# Fitting a nanobody to a Sulfolobaceae regulator

The target, a putative transcriptional regulator from Sulfolobaceae: MESRSPGEEVKSICPIVETIKIIGTESRLIVLRYLFDGPKGFNQLLRLTGLSSKTLSSTLKFMEESGIVERKVVATRPFKVEYTLTQKGKDLESLFKQMGQWGEKWVLNRGS

The starting nanobody: EVQLVESGGGLVQAGGSLRLSCVASGIDISYDVLAWYRQPPGNERDWVATILDDLTGYADSVKGRFTVSRDNAKNTLYLQMNSLEPEDTATYYCWDDNHEIWGQGTLVTVSS

Modelled complex:
């Protein structure tokens, strides 16, 4: 017998959609882009991304809460922090390279 | 316009107390690394206290006498200074490490 219990539905969760919920804003993508190059301070990220300080603050807070970015205390007298990728964040780099290659070919019309 | 404005300085007898305030405008300091520094007359600016989220740190010379805190709803950093000594005489500055900005300073004079 190949039936399921009446009234039960199989929940379908798409990993791509769930990934986009986490990284799918321009501010998150551009912050990630620069963090692949190594740890950065807040003011360094302001200069590199061109984001407003409010947008950068909220973006970093969200990415920290999502486990993609780690705020690492690198000194304590006074406190100094750097933002770095967790292993979860670092694993996105291959995805970004492929997205970049697709964009170069199909959106920007550049040959490989 | 982005600025930090200190207040609450003044003349106080040794053993007395003062509370300094630093009001931020044009930025939200809730996520930031904040600090108090002081510059004794004729000397270099020295670190006093630092705060990040609920974490605090103090210079050895003020530990146990000074308390740093903040009120995010008022966008304000505080320094409670108790058991003041003549050696605490200085201009006190607040510092936002994320935005790399200084306040204008407030003078504290402790008489013997």
């Amino acid at each position: 017998m190949e039936s399921r219990s009446p009234g039960e539905e199989v929940k379908s969760i798409c990993p791509i959609v769930e990934t986009i919920k986490i990284i799918g804003t321009e501010s998150r993508l551009i912050v990630l882009r620069y963090l692949f190059d190594g740890p950065k301070g807040f003011n360094q990220l302001l200069r590199l991304t061109g984001l407003s300080s409010k947008t950068l603050s909220s973006t970093l807070k969200f990415m920290e809460e999502s486990g993609i970015v780690e705020r690492k205390v690198v000194a304590t007298r006074p406190f100094k922090v750097e933002y770095t990728l967790t292993q979860k964040g670092k694993d996105l780099e291959s995805l970004f390279k492929q997205m970049g290659q697709w964009g170069e070919k199909w959106v920007l019309n550049r040959g490989s | 316009e982005v600025q930090l404005v200190e207040s609450g300085g003044g003349l106080v007898q040794a053993g007395g107390s003062l509370r300094l305030s630093c009001v931020a405008s044009g930025i939200d300091i809730s996520y930031d690394v904040l600090a108090w520094y002081r510059q004794p007359p004729g000397n270099e600016r020295d670190w006093v206290a630092t705060i990040l989220d609920d974490l605090t740190g103090y210079a050895d010379s003020v530990k146990g006498r000074f308390t740093v805190s903040r009120d995010n709803a008022k966008n304000t950093l505080y320094l409670q200074m108790n058991s003041l000594e003549p050696e605490d005489t200085a201009t006190y500055y607040c510092w936002d490490d994320n935005h790399e900005i200084w306040g204008q300073g407030t003078l504290v004079t402790v008489s013997s």

The site centres on the target's T76–P78 loop and the strand that follows, carrying F79, K80 and V81. Target R71 lies on another strand, while helices supply F42, N43 and S53. The nanobody meets them with its three binding loops (CDRs) and some framework.

Every structure and binding change here comes from a computer model's assessment of the interface, not from measurement. Numbering is sequential along each chain, and residues are the nanobody's unless marked as the target's. Each variant builds on the best design so far, the incumbent.

## CDR1 and its neighbours

Q: What happens with Y31T and D97E? In CDR1, Y31 lies against target L60, K61, R71 and Y83 and hydrogen-bonds to target E64. In CDR3, D97 forms a salt bridge with target K80.

A: The pair is predicted to stabilize the complex and becomes the incumbent. Both new residues only graze the target, so the contacts don't explain the gain.

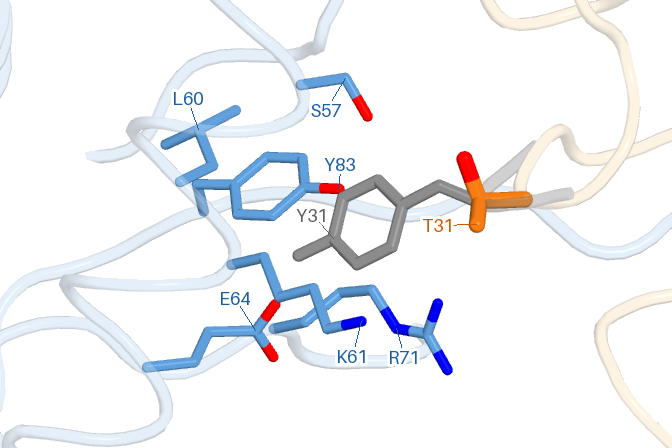
Y31T, with the old side chain gray, the new one orange, and target residues including K61, E64 and R71 blue. Here and below, any dashes link polar atoms that lie close in one sampled model; the discussion ignores those that don't recur across predictions.

Q: How about A35Y in CDR1 and G57I in CDR2, where the old residues brush target P78 and F79, respectively?

A: They are predicted to destabilize the complex severely, and are dropped. The model cannot place the nanobody reliably, perhaps because the added bulk doesn't fit.

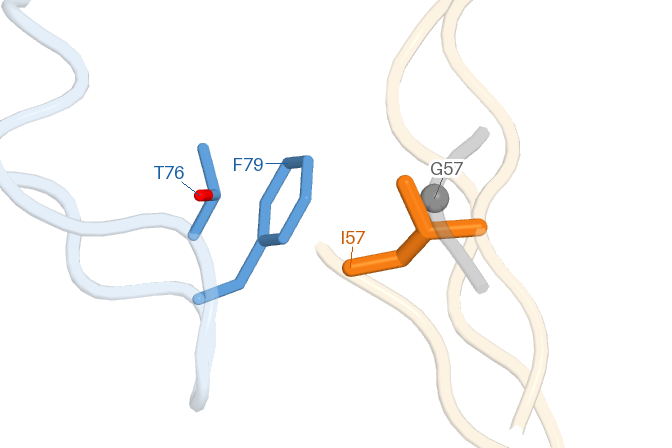
G57I beside target T76 and F79.

Q: What about V33P and T56H? CDR1's V33 rests on target F79 and V81, while CDR2's T56 skims target F79.

A: This variant is predicted to stabilize the complex and takes over. Both positions keep their partners. A35 now meets target P78, E97 meets target K80, and T31's backbone hydrogen-bonds to target R71, though framework D60 loses its salt bridge to target R77. Proline may stiffen CDR1 while preserving a nonpolar contact.

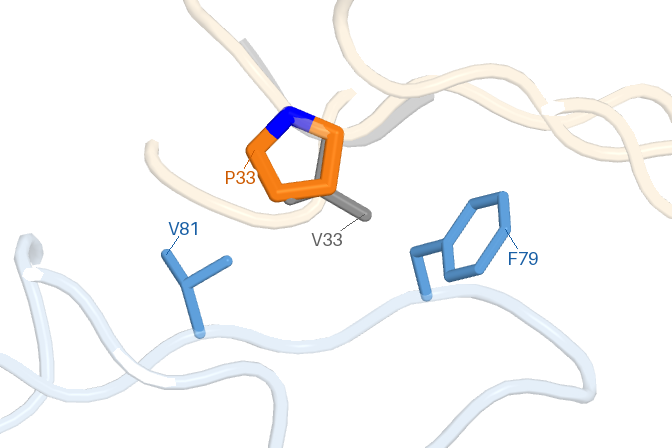
V33P beside target F79 and V81.

## CDR2 and the target's loop

Q: What do T50A and L52S do? T50 sits against target P78 and F79, hydrogen-bonding to the latter's backbone. L52 covers target F79 and V81.

A: They are predicted to destabilize the complex sharply, leaving no dependable binding arrangement. Trimming both side chains may remove too much nonpolar cover from target F79.

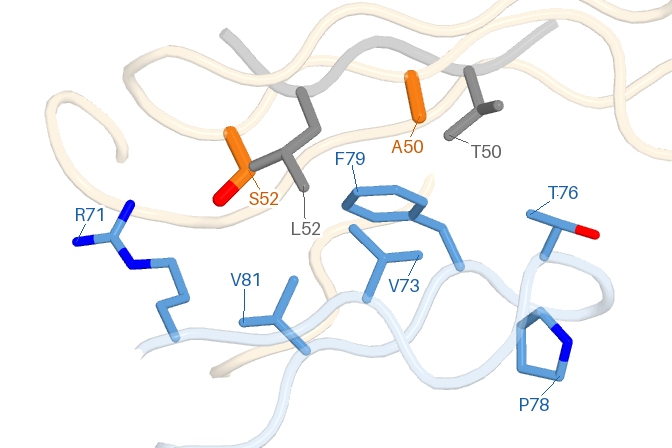
L52S and T50A near target P78, F79 and V81.

Q: And G57N, Y58F and E100Q? G57 and Y58 lightly touch target F79 and R77, respectively. CDR3's E100 leans on target N43 and hydrogen-bonds to it.

A: The trio is predicted to stabilize the complex and is carried forward. N57 rests on target F79 and hydrogen-bonds to the backbone of target T76. F58's backbone bonds to target R77, and D60's salt bridge returns. Q100 keeps its contact, but it and T31 lose their hydrogen bonds. A closer hold on the target's loop plausibly outweighs those losses.

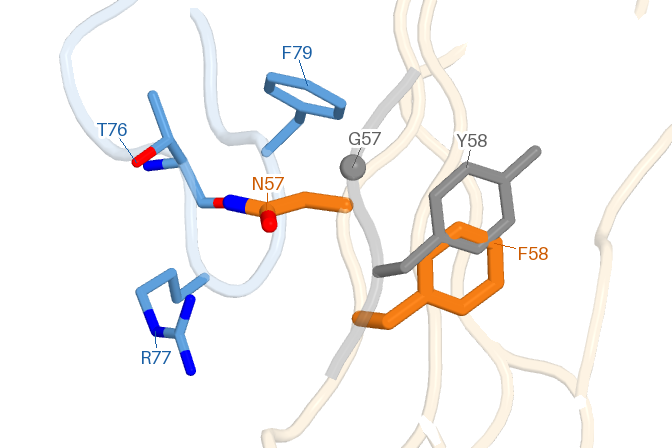
G57N and Y58F beside target T76, R77 and F79.

## CDR2 and CDR3 across the site

Q: What follows from H56F and N98L? H56 grazes target F79, while N98 meets target F42 and shares a backbone-to-backbone hydrogen bond with target N43.

A: The swaps are predicted to destabilize the complex greatly. L98 touches target F42 and Y83, but the backbone bond disappears, and A35, L52 and N57 each lose a contact. The greasier pair may shift the whole fit.

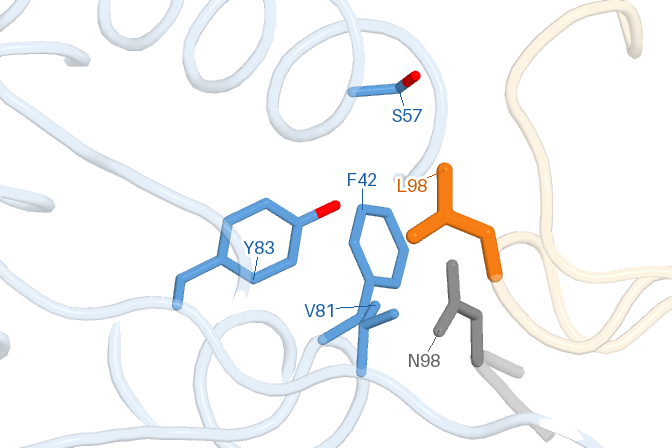
N98L near target F42, V81 and Y83.

Q: How do L52P and A59V fare? In CDR2, L52 now lies against target R71 and F79, and A59 just reaches target R77.

A: Strong destabilization is predicted, with no convincing placement of the nanobody. Proline may distort CDR2's backbone, though the valine could contribute.

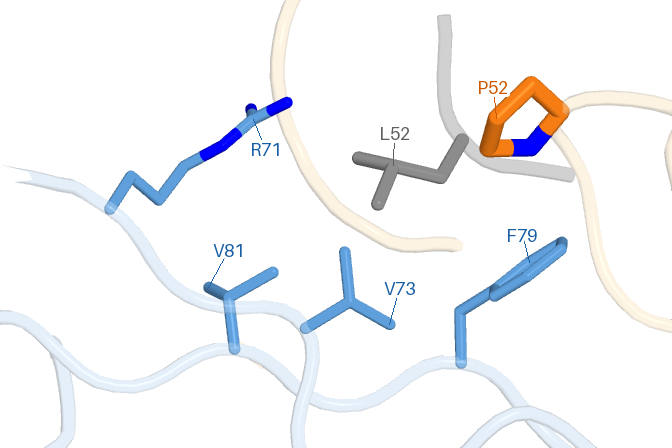
L52P laid onto the incumbent's pose, near target R71 and F79.

Q: What of L55V and E97Y? L55 rests on target F79, and E97 on target K80.

A: These are predicted to destabilize the complex heavily, and the model settles on no clear arrangement. A bulky neutral ring may suit the positive lysine less than an acid does.

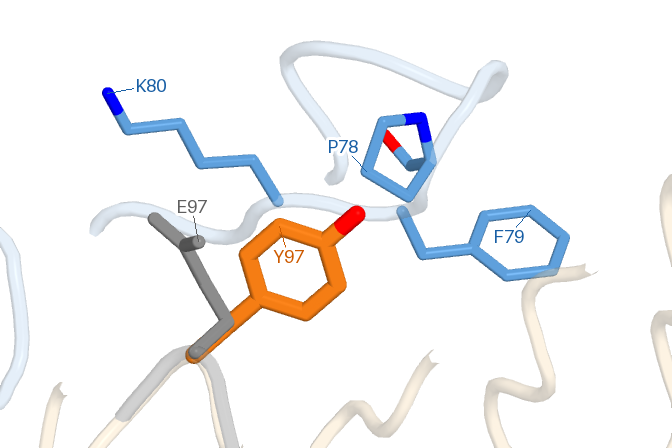
E97Y laid onto the incumbent's pose, near target P78, F79 and K80.

Q: Where do F58Q, A59Q and N98Y lead? F58's backbone bonds to target R77, which A59 brushes, and N98 engages target F42 and N43.

A: The variant is predicted to destabilize the complex. Y98 spreads over target F42, V81 and Y83, hydrogen-bonding to the last. However, both backbone bonds go, along with D60's salt bridge and packing by N57 and H99. The new contacts apparently cannot repay those losses.

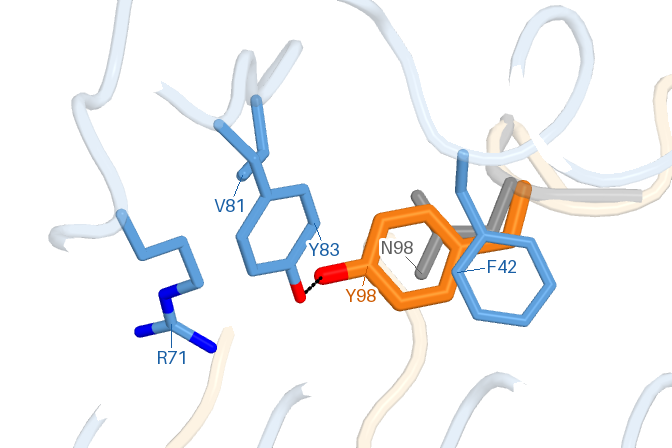
N98Y near target F42, V81 and Y83.

## Around target P78 and F79

Q: What comes of A35M and A59G? A35 sits against target P78, and A59 skims target R77.

A: A large destabilization is predicted, without a trustworthy structure. Like tyrosine earlier, methionine may overfill position 35, but neither swap is tested alone.

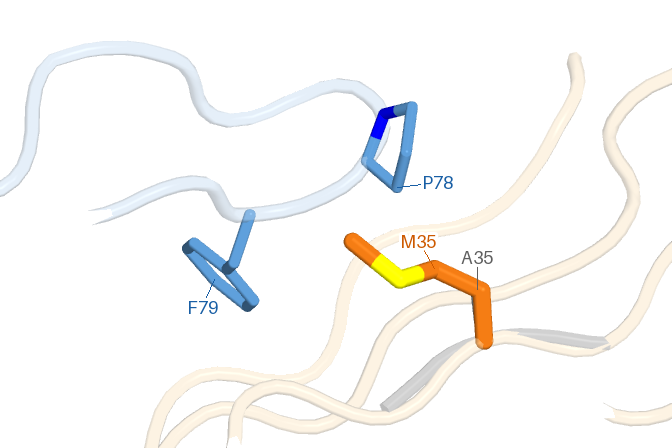
A35M laid onto the incumbent's pose, beside target P78 and F79.

Q: How about I27L, I51V and L52N? CDR1's I27 grazes target S53, CDR2's I51 grazes target F79, and L52 covers target R71 and F79.

A: Together they are predicted to destabilize the complex. N52 keeps target F79 and hydrogen-bonds to target R71, but L27 has no lasting contact, and A35 and N57 lose packing. A polar bond may be a poor trade for nonpolar fit here.

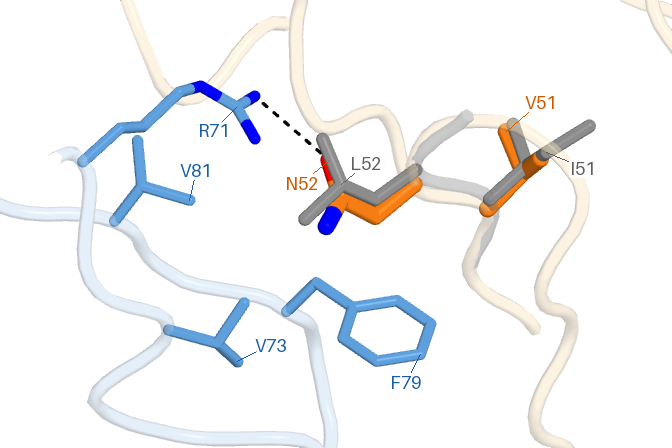
L52N and I51V near target R71 and F79.

Q: What happens with T50V, L52Y and H56V? All three old residues touch target F79: T50 with a hydrogen bond to its backbone, H56 only faintly.

A: They are predicted to destabilize the complex severely, and no reliable arrangement emerges. Tyrosine may crowd the strand, while valine keeps threonine's bulk without its hydroxyl.

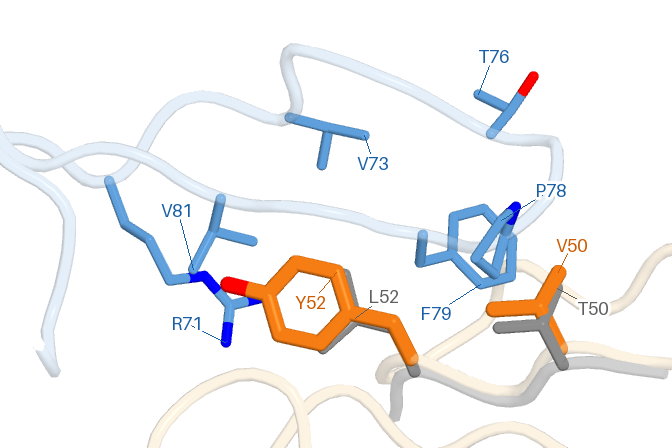
L52Y and T50V laid onto the incumbent's pose, near target R71, P78 and F79.

Q: And T31S, T50G and L55V? T31 brushes target S57 and R71, T50 holds target P78 and F79, and L55 leans on target F79.

A: Predicted stability is essentially unchanged, so the incumbent stays. G50 loses the hydrogen bond, and A35's packing and D60's bridge go too. V55 keeps its contact and L52 gains target V81, which may compensate. T50 thus looks dispensable here, and the tolerated V55 makes E97Y the likelier cause of their earlier shared result.

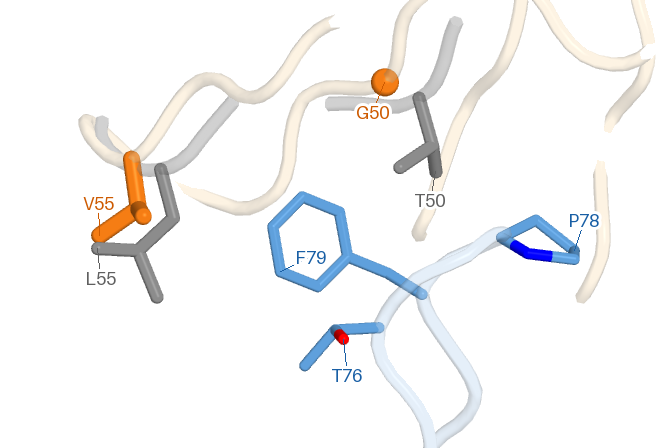
T50G and L55V beside target T76, P78 and F79.

## The target's strands and helical flank

Q: What do L52I and H99G do? L52 contacts target R71 and F79. CDR3's H99 rests on target F42 and hydrogen-bonds to target S53.

A: The pair is predicted to destabilize the complex strongly. I52 retains both partners, but G99 loses its hold, and N98's backbone bond, N57's packing and D60's bridge vanish. Glycine may both remove an anchor and loosen CDR3.

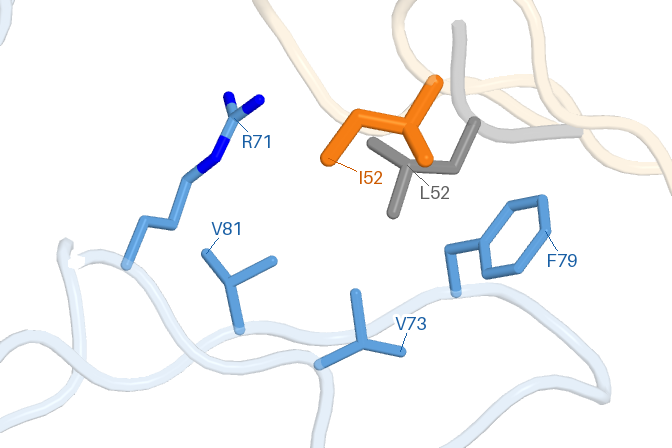
L52I near target R71 and F79.

Q: What about P33Y and L55I? P33 lies against target F79 and V81, and L55 against target F79.

A: The model predicts a far less stable complex and cannot position it with confidence. Tyrosine may be too large for a spot that accepts valine and proline.

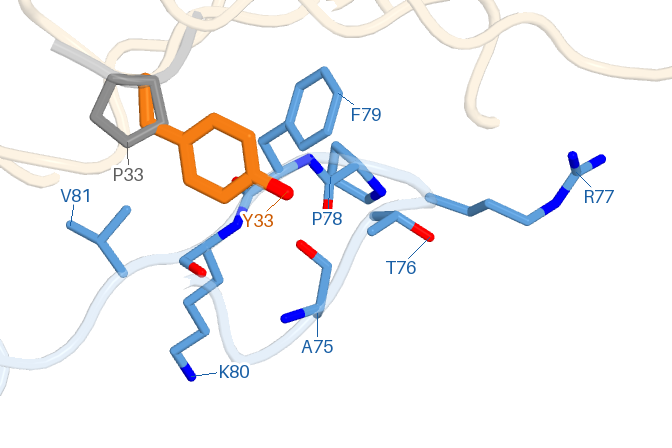
P33Y laid onto the incumbent's pose, along target A75 to V81.

Q: How do L52F and H99R fare? L52 meets target R71 and F79, while H99 engages target F42 and S53.

A: They are predicted to destabilize the complex. F52 adds target V73 and V81, R99 preserves histidine's contacts, and T31 and N98 gain hydrogen bonds. Only D60's bridge is lost, so the contacts explain little.

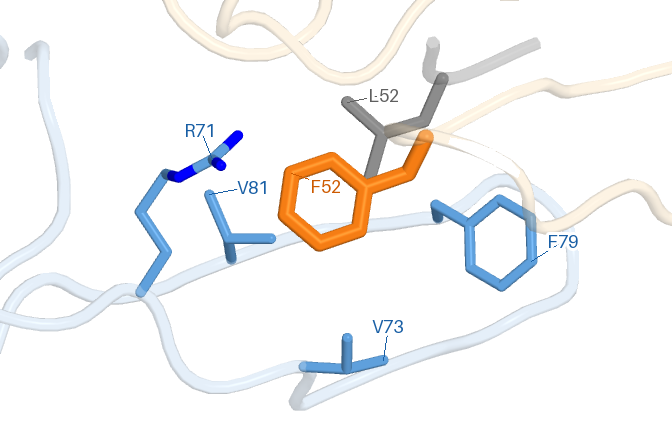
L52F among target R71, V73, F79 and V81.

Q: What follows from L52A and H56T? L52 covers target R71 and F79, and H56 skims the latter.

A: This variant is predicted to destabilize the complex. Both positions still reach target F79, and T31's backbone bonds to target R71, but A52 loses that arginine and D60's bridge breaks. Alanine may be too short to span both partners.

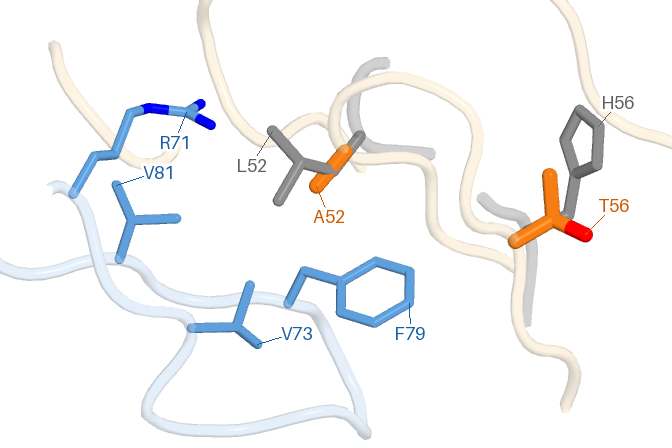
L52A and H56T near target R71 and F79.

## What this target wants

The best design carries Y31T, V33P, T56H, G57N, Y58F, D97E and E100Q, which together are predicted to stabilize the complex greatly relative to the start.

Its sequence: EVQLVESGGGLVQAGGSLRLSCVASGIDISTDPLAWYRQPPGNERDWVATILDDLHNFADSVKGRFTVSRDNAKNTLYLQMNSLEPEDTATYYCWDENHQIWGQGTLVTVSS

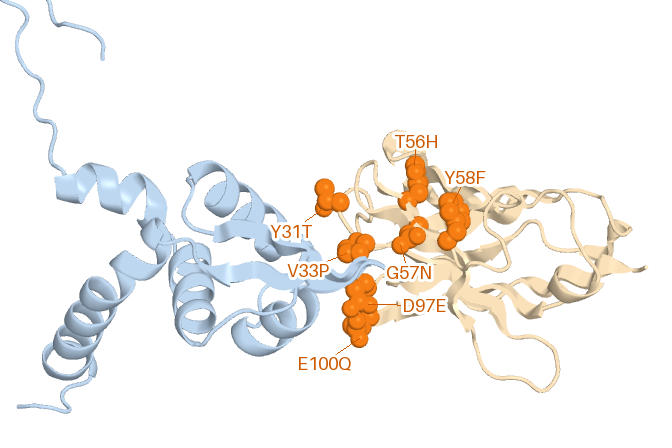
The whole final complex, with the target pale blue, the nanobody pale orange and changed side chains as orange spheres.

The predictions favor compact, largely nonpolar side chains around target P78, F79 and V81: P33, A35, T50, L52 and L55, backed by framework W47. Leucine looks best at 52, since every variant replacing it fares worse, although each includes other swaps. Positions 50 and 55 can shrink in at least one combination.

Around that core, they favor polar partners. Acidic D53 and D60 pair with target R71 and R77, while N57's amide and F58's backbone hold the target's loop. In CDR3, E97 sits beside target K80, and N98, H99 and Q100 engage target F42, N43 and S53.

The predictions argue against bulk at 33 and 35, a ring at 97, large hydrophobic residues at 98 and glycine at 99, all inferred from combined swaps. Extra contacts alone are a poor guide, so check what each swap costs across the rest of the modelled interface.